The target was a VapC family toxin from a bacterial type II toxin-antitoxin system, and the binder was a nanobody. The site combined a helix near the toxin's N-terminus, the loop just after it, and a more distant stretch of the chain where another loop ran into a helix.

Target sequence: MRYLLDTHTLLWWIDGQPLSEEANKVLEDFGNDVLVSVVSRWEISIKESKGRLQPPSDLPELIADSGFDVLPVRWAHARRISELPPHHLDPFDRMLVAQAMEESCVILSRDPHLGAYDVDVVRA

Starting nanobody: QLQLVESGGGLVQAGGSLRLSCTASGSVSVWGWFRQGPGKEREFVAYILIYVGRTYYADSVKGRFTISRDNAKNTLYLQMNSLKSEDTAVYYCAAGESLIEGLNVWGKGTRVTVSS

The two are predicted to dock like this:
Amino acid sequence: MRYLLDTHTLLWWIDGQPLSEEANKVLEDFGNDVLVSVVSRWEISIKESKGRLQPPSDLPELIADSGFDVLPVRWAHARRISELPPHHLDPFDRMLVAQAMEESCVILSRDPHLGAYDVDVVRA
Amino acid sequence: QLQLVESGGGLVQAGGSLRLSCTASGSVSVWGWFRQGPGKEREFVAYILIYVGRTYYADSVKGRFTISRDNAKNTLYLQMNSLKSEDTAVYYCAAGESLIEGLNVWGKGTRVTVSS
């Protein structure tokens, strides 16, 4: 199965916060493809520049050591955004939904608003 | 309500050492030190991710400063060695509940002056 982490779930994993039993099973199973979007790195950079977040300096290494792969933004992901229903104003979340649809991913998240889209969500 | 109290600041000669302490009144998961020098913006010094024990340092202090904690006393330490005049600042302890929420609780600061 292919899974896409939202930004909150990634950072909770990195700082060792407890996640749901289901999310831990997904993240611990080497048979799963776990993806982190470049969009999450972009969101983190914005929060960092505003003084809201101090990310670990070794974040890329931590992602790689967790067995996660980085998902770049592709033209098809950007195009799919125009097809999303207007349920959600956060452009980072809309891009993650578009990527999940295009790449056939299940999203790991605690955001209840993702249920409004035609994507599968596992509660983190 | 979570409160942080720093101590251990003072006057020290260049090349000397000083140890700062920060006691927390409750649980924290991200805990660290920042500083603000005269006429400068506040800058990151070091922090620790409590649950996993990972430590991070600003490039300007790597190899000279060491962050650590004592769980029994709920106290964070900053051991500052090989001090330089540019380390002169007010040092602030800061903490938060997670990386994504950031360091949202701050102490009042403790002054460190490094003289030549």

All structures and binding outcomes here were computed predictions, and none was measured. Residues are numbered sequentially along each chain, not by an antibody scheme. Each design was compared with the reference, meaning the best design up to that point, which was initially the starting nanobody.

The first swap was Y47F. The binder's Y47 lay against target Q54 and hydrogen-bonded to the backbone of Q54 and P55. Predicted affinity rose, and this design became the reference. Phenylalanine kept the packing on Q54 but had no hydroxyl to make the hydrogen bonds, which suggested that the ring was the useful part of the side chain.

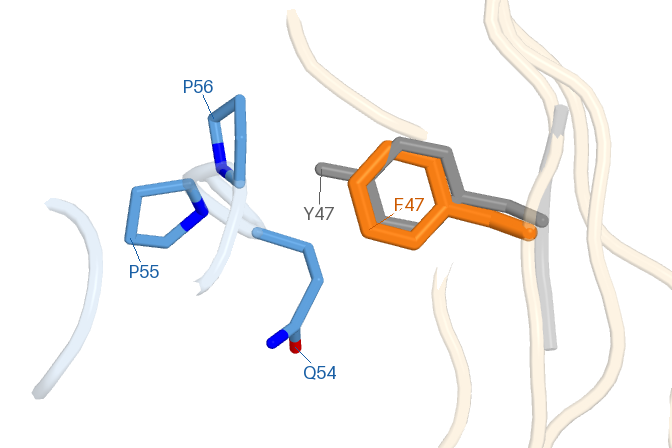
Y47F beside target Q54, P55 and P56, with the old side chain in gray, the new one in orange and target residues in blue. Only one of the repeated predictions is pictured each time, with dashes for its possible hydrogen bonds; the description keeps to bonds found in a majority of the models.

G102K put a lysine in place of a binder glycine that only grazed target R52. The result was a far poorer predicted binder, and the complex could not be modelled reliably. A long, positive side chain may have been unwelcome beside an arginine, or the binder's loop may have needed glycine's flexibility.

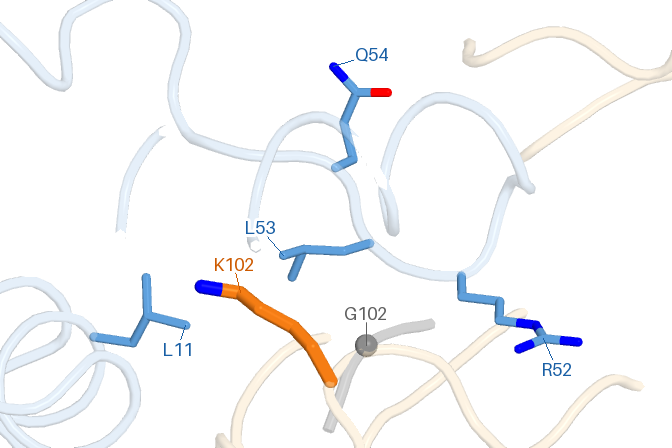
G102K with target L11, R52, L53 and Q54.

The next design combined Y56H and S98H. Binder Y56 rested on target P56 and D58 and hydrogen-bonded to D58, while binder S98 touched target Q17. Predicted affinity fell sharply. There was no dependable pose to inspect, and either histidine, or both, could have been responsible.

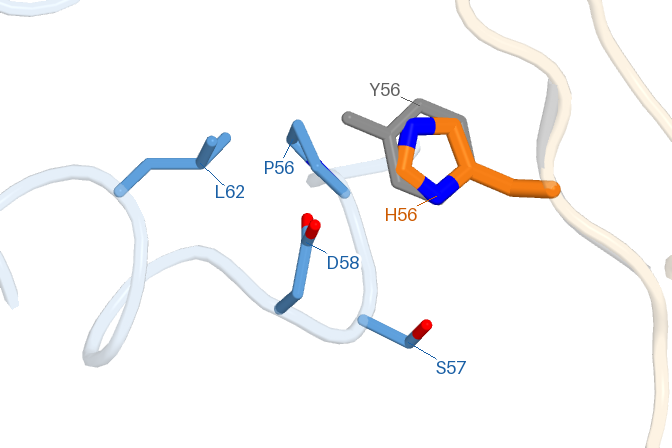
Y56H laid onto the earlier design's pose, near target P56, S57, D58 and L62.

Y51N exchanged a tyrosine lying across target G16 and Q17 for a small amide. This swap was expected to enhance affinity, and it joined F47 in the reference. The asparagine still touched G16 but no longer reached Q17. Perhaps a compact polar residue fitted this turn more easily than a bulky ring, though the contacts alone did not explain the gain.

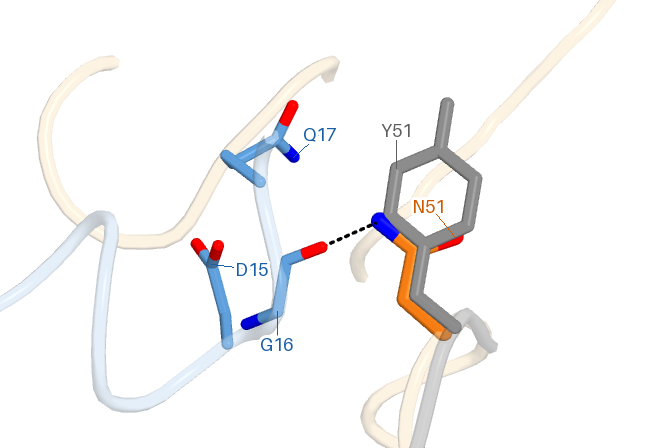
Y51N next to target D15, G16 and Q17.

F47Y then returned the hydroxyl to the ring that leaned on target Q54. Predicted affinity was about the same, so F47 stayed. The hydrogen bonds to the backbone of target Q54 and P55 reappeared without a clear benefit, possibly because they only repaid the cost of taking the hydroxyl out of water. Phenylalanine's earlier advantage was not evident with N51 present.

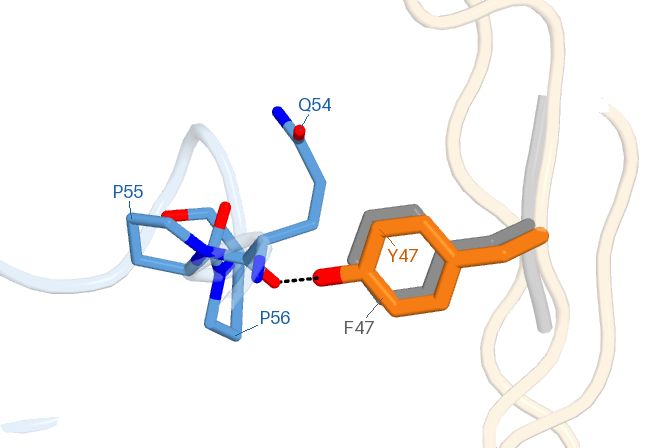
F47Y alongside target Q54, P55 and P56.

With L49N, the leucine that packed against target D15 became a polar residue of similar size. Predicted affinity dropped steeply, and no trustworthy pose emerged. Although an aspartate might seem to invite a polar partner, the leucine probably supplied a nonpolar surface that asparagine could not replace.

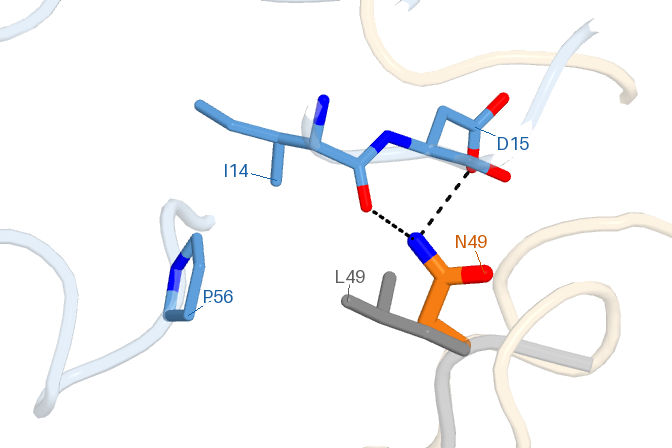
L49N with target I14, D15 and P56.

L49D placed an acid at the same position, again replacing the leucine against target D15. It too was a much poorer predicted binder, with no reliable placement on the toxin. The loss of hydrophobic packing could account for both results, and repulsion between neighboring carboxylates may have added to the cost here.

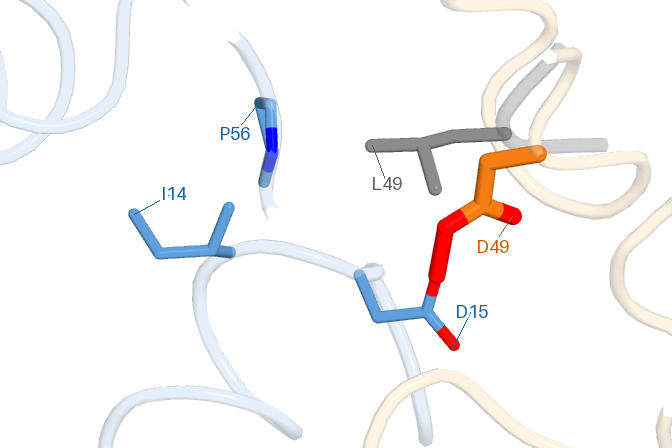
L49D facing target I14, D15 and P56.

V52N altered a binder valine that made only glancing contact with target I14, D15 and G16. The swap was expected to reduce affinity greatly, and it left the binding pose uncertain. Such light contact did not explain so large an effect. The branched valine may have helped to shape its own loop.

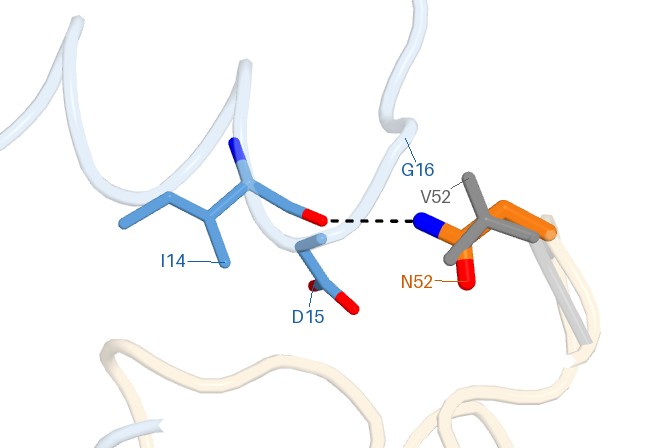
V52N near target I14, D15 and G16.

I100L moved the branch point of a side chain nestled among target H8, L11, W12 and K47. Predicted affinity fell, and the reference kept isoleucine. Leucine held on to H8, L11 and W12 but lost K47, and binder L49 came away from target D15. Binder N51 gained a hydrogen bond to the target's D15 backbone, and binder R54 formed a salt bridge with target D58, but these apparently did not make up for the altered packing.

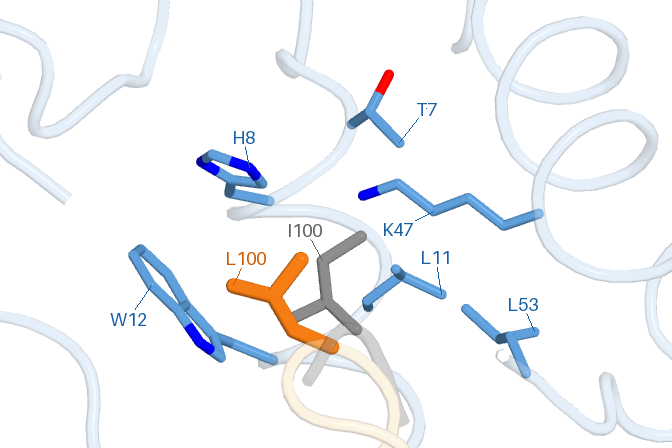
I100L among target T7, H8, L11, W12, K47 and L53.

S29H and F47Q came together. In the reference, binder S29 hydrogen-bonded to target Q17 and binder F47 lay on target Q54. The pair made a far poorer predicted binder. H29 scarcely reached Q17, while Q47 still packed against Q54 and added a hydrogen bond to its backbone. Losing the serine's bond or the aromatic ring could each have mattered, but their effects could not be separated.

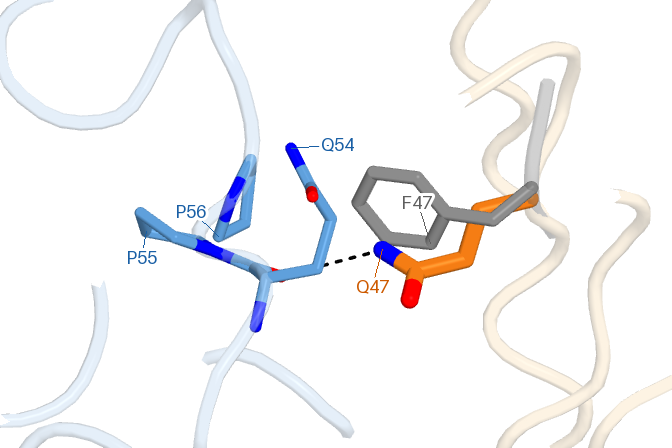
F47Q beside target Q54, P55 and P56.

Y56E substituted glutamate for the binder tyrosine that covered target P56 and hydrogen-bonded to target D58. Predicted affinity plunged, and no convincing complex was obtained. The likely reason was that the swap removed a ring well suited to lying on proline while bringing a negative charge close to D58.

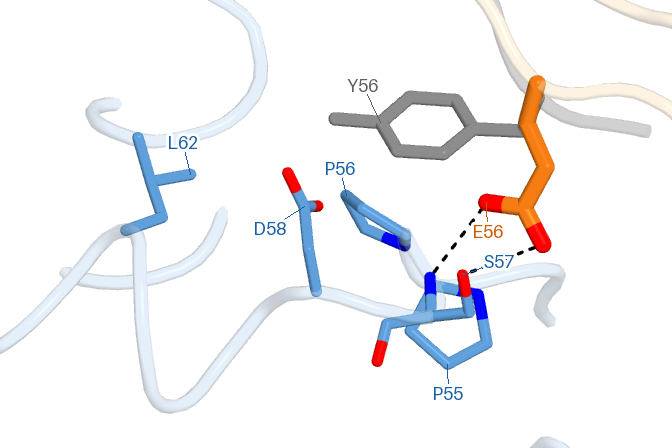
Y56E with target P55, P56, S57, D58 and L62.

S98T added a methyl group to the serine touching target Q17. Predicted affinity hardly moved, and the serine was retained. Threonine reached target W12 as well as Q17, but neighboring binder L99 lost its contact with target I14, so the gain and loss may have cancelled.

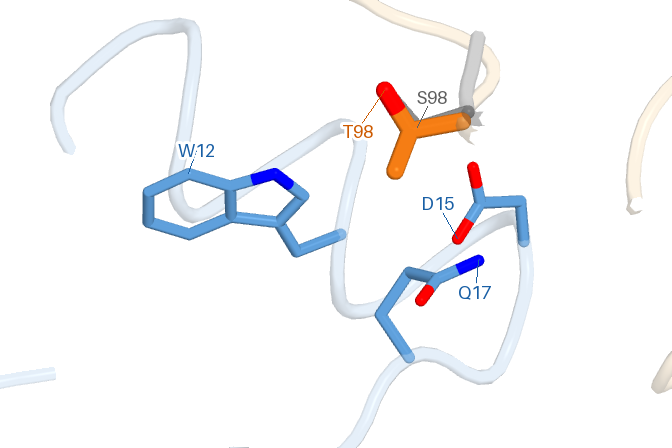
S98T next to target W12, D15 and Q17.

Another design paired E97P with I100A. Binder E97 hydrogen-bonded through its backbone to target Q17, and binder I100 sat against target H8, L11, W12 and K47. Predicted affinity rose sharply, and both swaps entered the reference. P97 preserved the backbone bond, and A100 still touched H8, L11 and W12, though not K47. Elsewhere, binder V52 now packed against target D15, and binder L99 reached target L53. Proline may have stiffened the loop or removed an unhelpful charge, and alanine may have let it settle closer. Neither swap was tried alone, so the credit belonged to the pair.

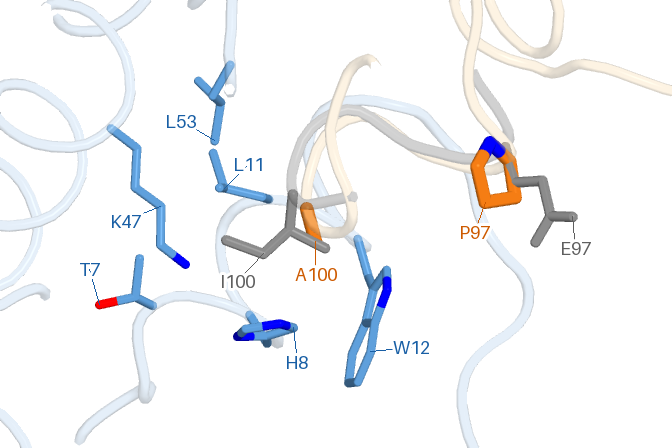
I100A and E97P, with target T7, H8, L11, W12, K47 and L53.

R54K kept the positive charge of a binder arginine that, in the new reference, touched target L62 and hydrogen-bonded to the backbone of target I14. Predicted affinity was essentially unchanged, and arginine stayed. Lysine only brushed target D58 and L62, which implied that the arginine's particular contacts contributed little.

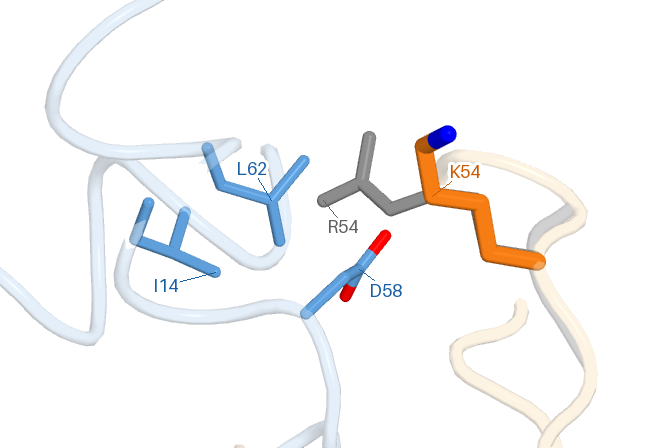
R54K near target I14, D58 and L62.

Y56F removed just the hydroxyl from the tyrosine that packed against target P56 and D58 and hydrogen-bonded to the latter. This was expected to reduce affinity and was not carried forward. The ring kept its packing, but the bond to D58 disappeared, as did those from binder N51 and R54 to the backbone of target G16 and I14. Unlike the hydroxyl at binder position 47, this one seemed to matter, perhaps because it had a charged partner and steadied the surrounding interface.

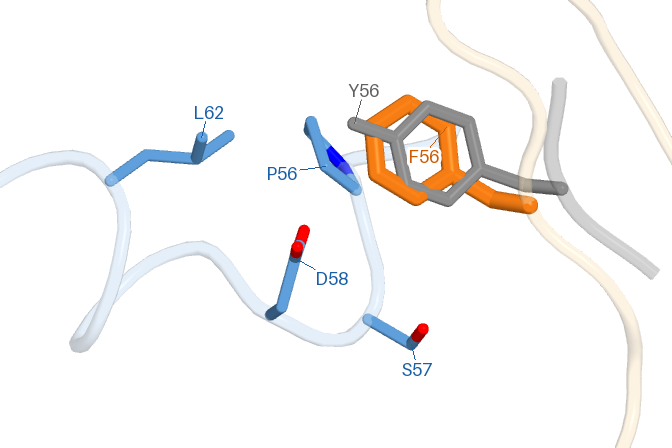
Y56F alongside target P56, S57, D58 and L62.

N51Q lengthened the amide that by now both touched target G16 and hydrogen-bonded to its backbone. The design was about as good a predicted binder as the reference, which kept N51. Glutamine stayed against G16 without the hydrogen bond, and binder P97 lost its backbone bond to target Q17. Neither bond appeared to be decisive.

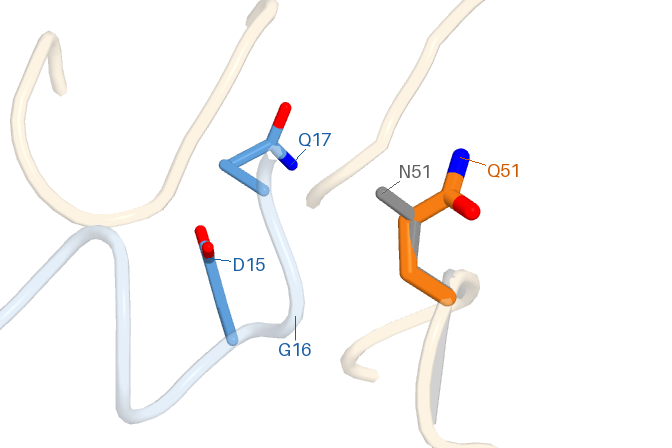
N51Q with target D15, G16 and Q17.

F47L and A100V changed two separate patches, with binder F47 lying on target Q54 and P55 and binder A100 on target H8, L11 and W12. Together they were expected to reduce affinity substantially. L47 made only faint contact with Q54, whereas V100 kept alanine's partners. Binder V52 lost its packing on target D15, although binder N51 gained a bond to that residue's backbone. The missing ring, the extra bulk against the helix, or both could have caused the decline.

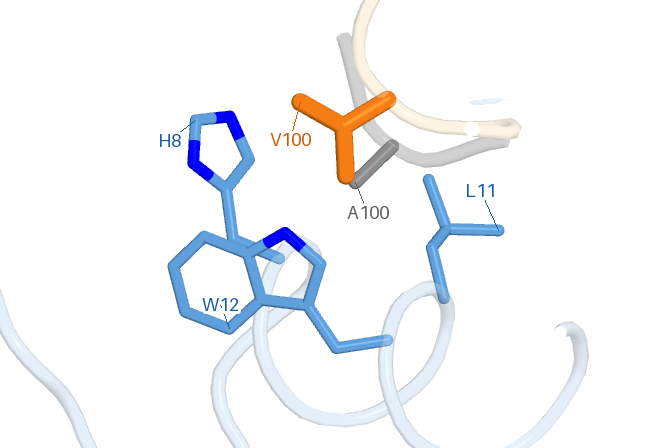
A100V facing target H8, L11 and W12.

S98H was then made on its own, replacing the serine beside target Q17. Predicted affinity fell a long way. Histidine touched target W12 as well as Q17, but binder L49 and V52 both lost their packing on target D15, and binder N51 lost its bond to the target's G16 backbone. Since threonine had been tolerated here, the larger ring probably pushed nearby parts of the interface apart.

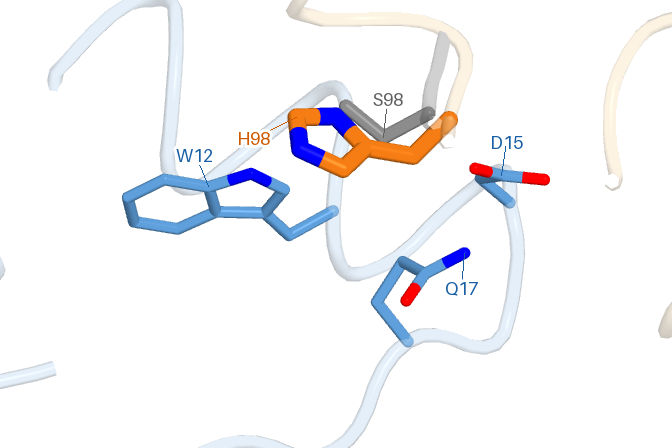
S98H beside target W12, D15 and Q17.

L49N was revisited in the reference carrying P97 and A100, where the leucine still rested on target D15. Once again the design was a far poorer predicted binder. This time the model showed the asparagine hydrogen-bonding to D15, while binder S29 lost its bond to target Q17 and binder N51 lost its hold on target G16. A new polar contact seemed to be no substitute for leucine's packing and the support it gave nearby residues.

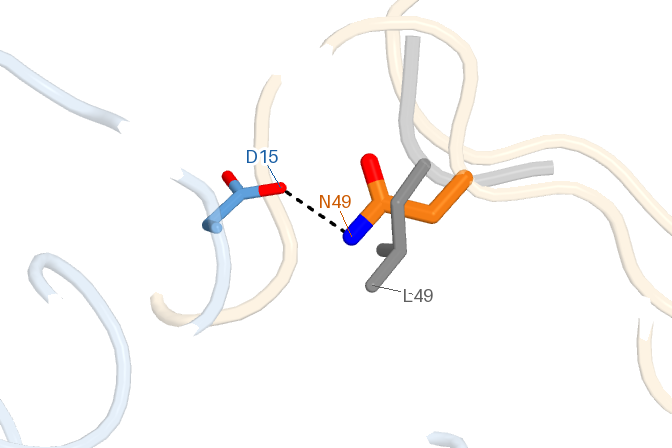
L49N next to target D15.

The best design overall carried Y47F, Y51N, E97P and I100A. It was a far better predicted binder than the starting nanobody, and its interface was modelled with confidence.

Final nanobody: QLQLVESGGGLVQAGGSLRLSCTASGSVSVWGWFRQGPGKEREFVAFILINVGRTYYADSVKGRFTISRDNAKNTLYLQMNSLKSEDTAVYYCAAGPSLAEGLNVWGKGTRVTVSS

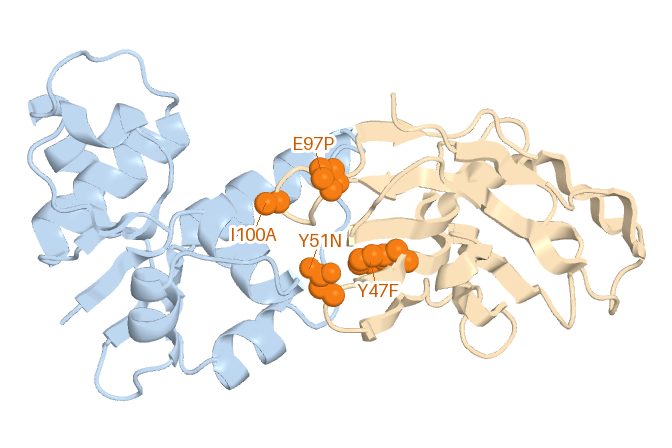
The whole final complex, with the target in pale blue, the binder in pale orange and the side chains that differ from the start as orange spheres.

Taken together, the predictions favored a close, largely nonpolar fit against the target helix running from H8 to D15. Binder L99 bridged that helix and the loop containing target L53 and P56, although it was never varied. Binder L49 and V52 were best left hydrophobic, even beside the acidic target D15, and proline at 97 with alanine at 100 was favored as a pair. Along the target loop from Q54 to D58, the preference was for aromatic rings: phenylalanine or tyrosine at binder position 47, and tyrosine, hydroxyl included, at binder position 56.

Near target G16 and Q17, the predictions favored an amide at binder position 51 and a small serine or threonine at 98, while binder position 54 accepted either arginine or lysine. The binder changes to avoid were asparagine or aspartate at 49, asparagine at 52, an acid at 56, a bulky histidine at 98 and lysine in place of G102. Extra hydrogen bonds brought no predicted advantage in designs that gave up packing on this surface.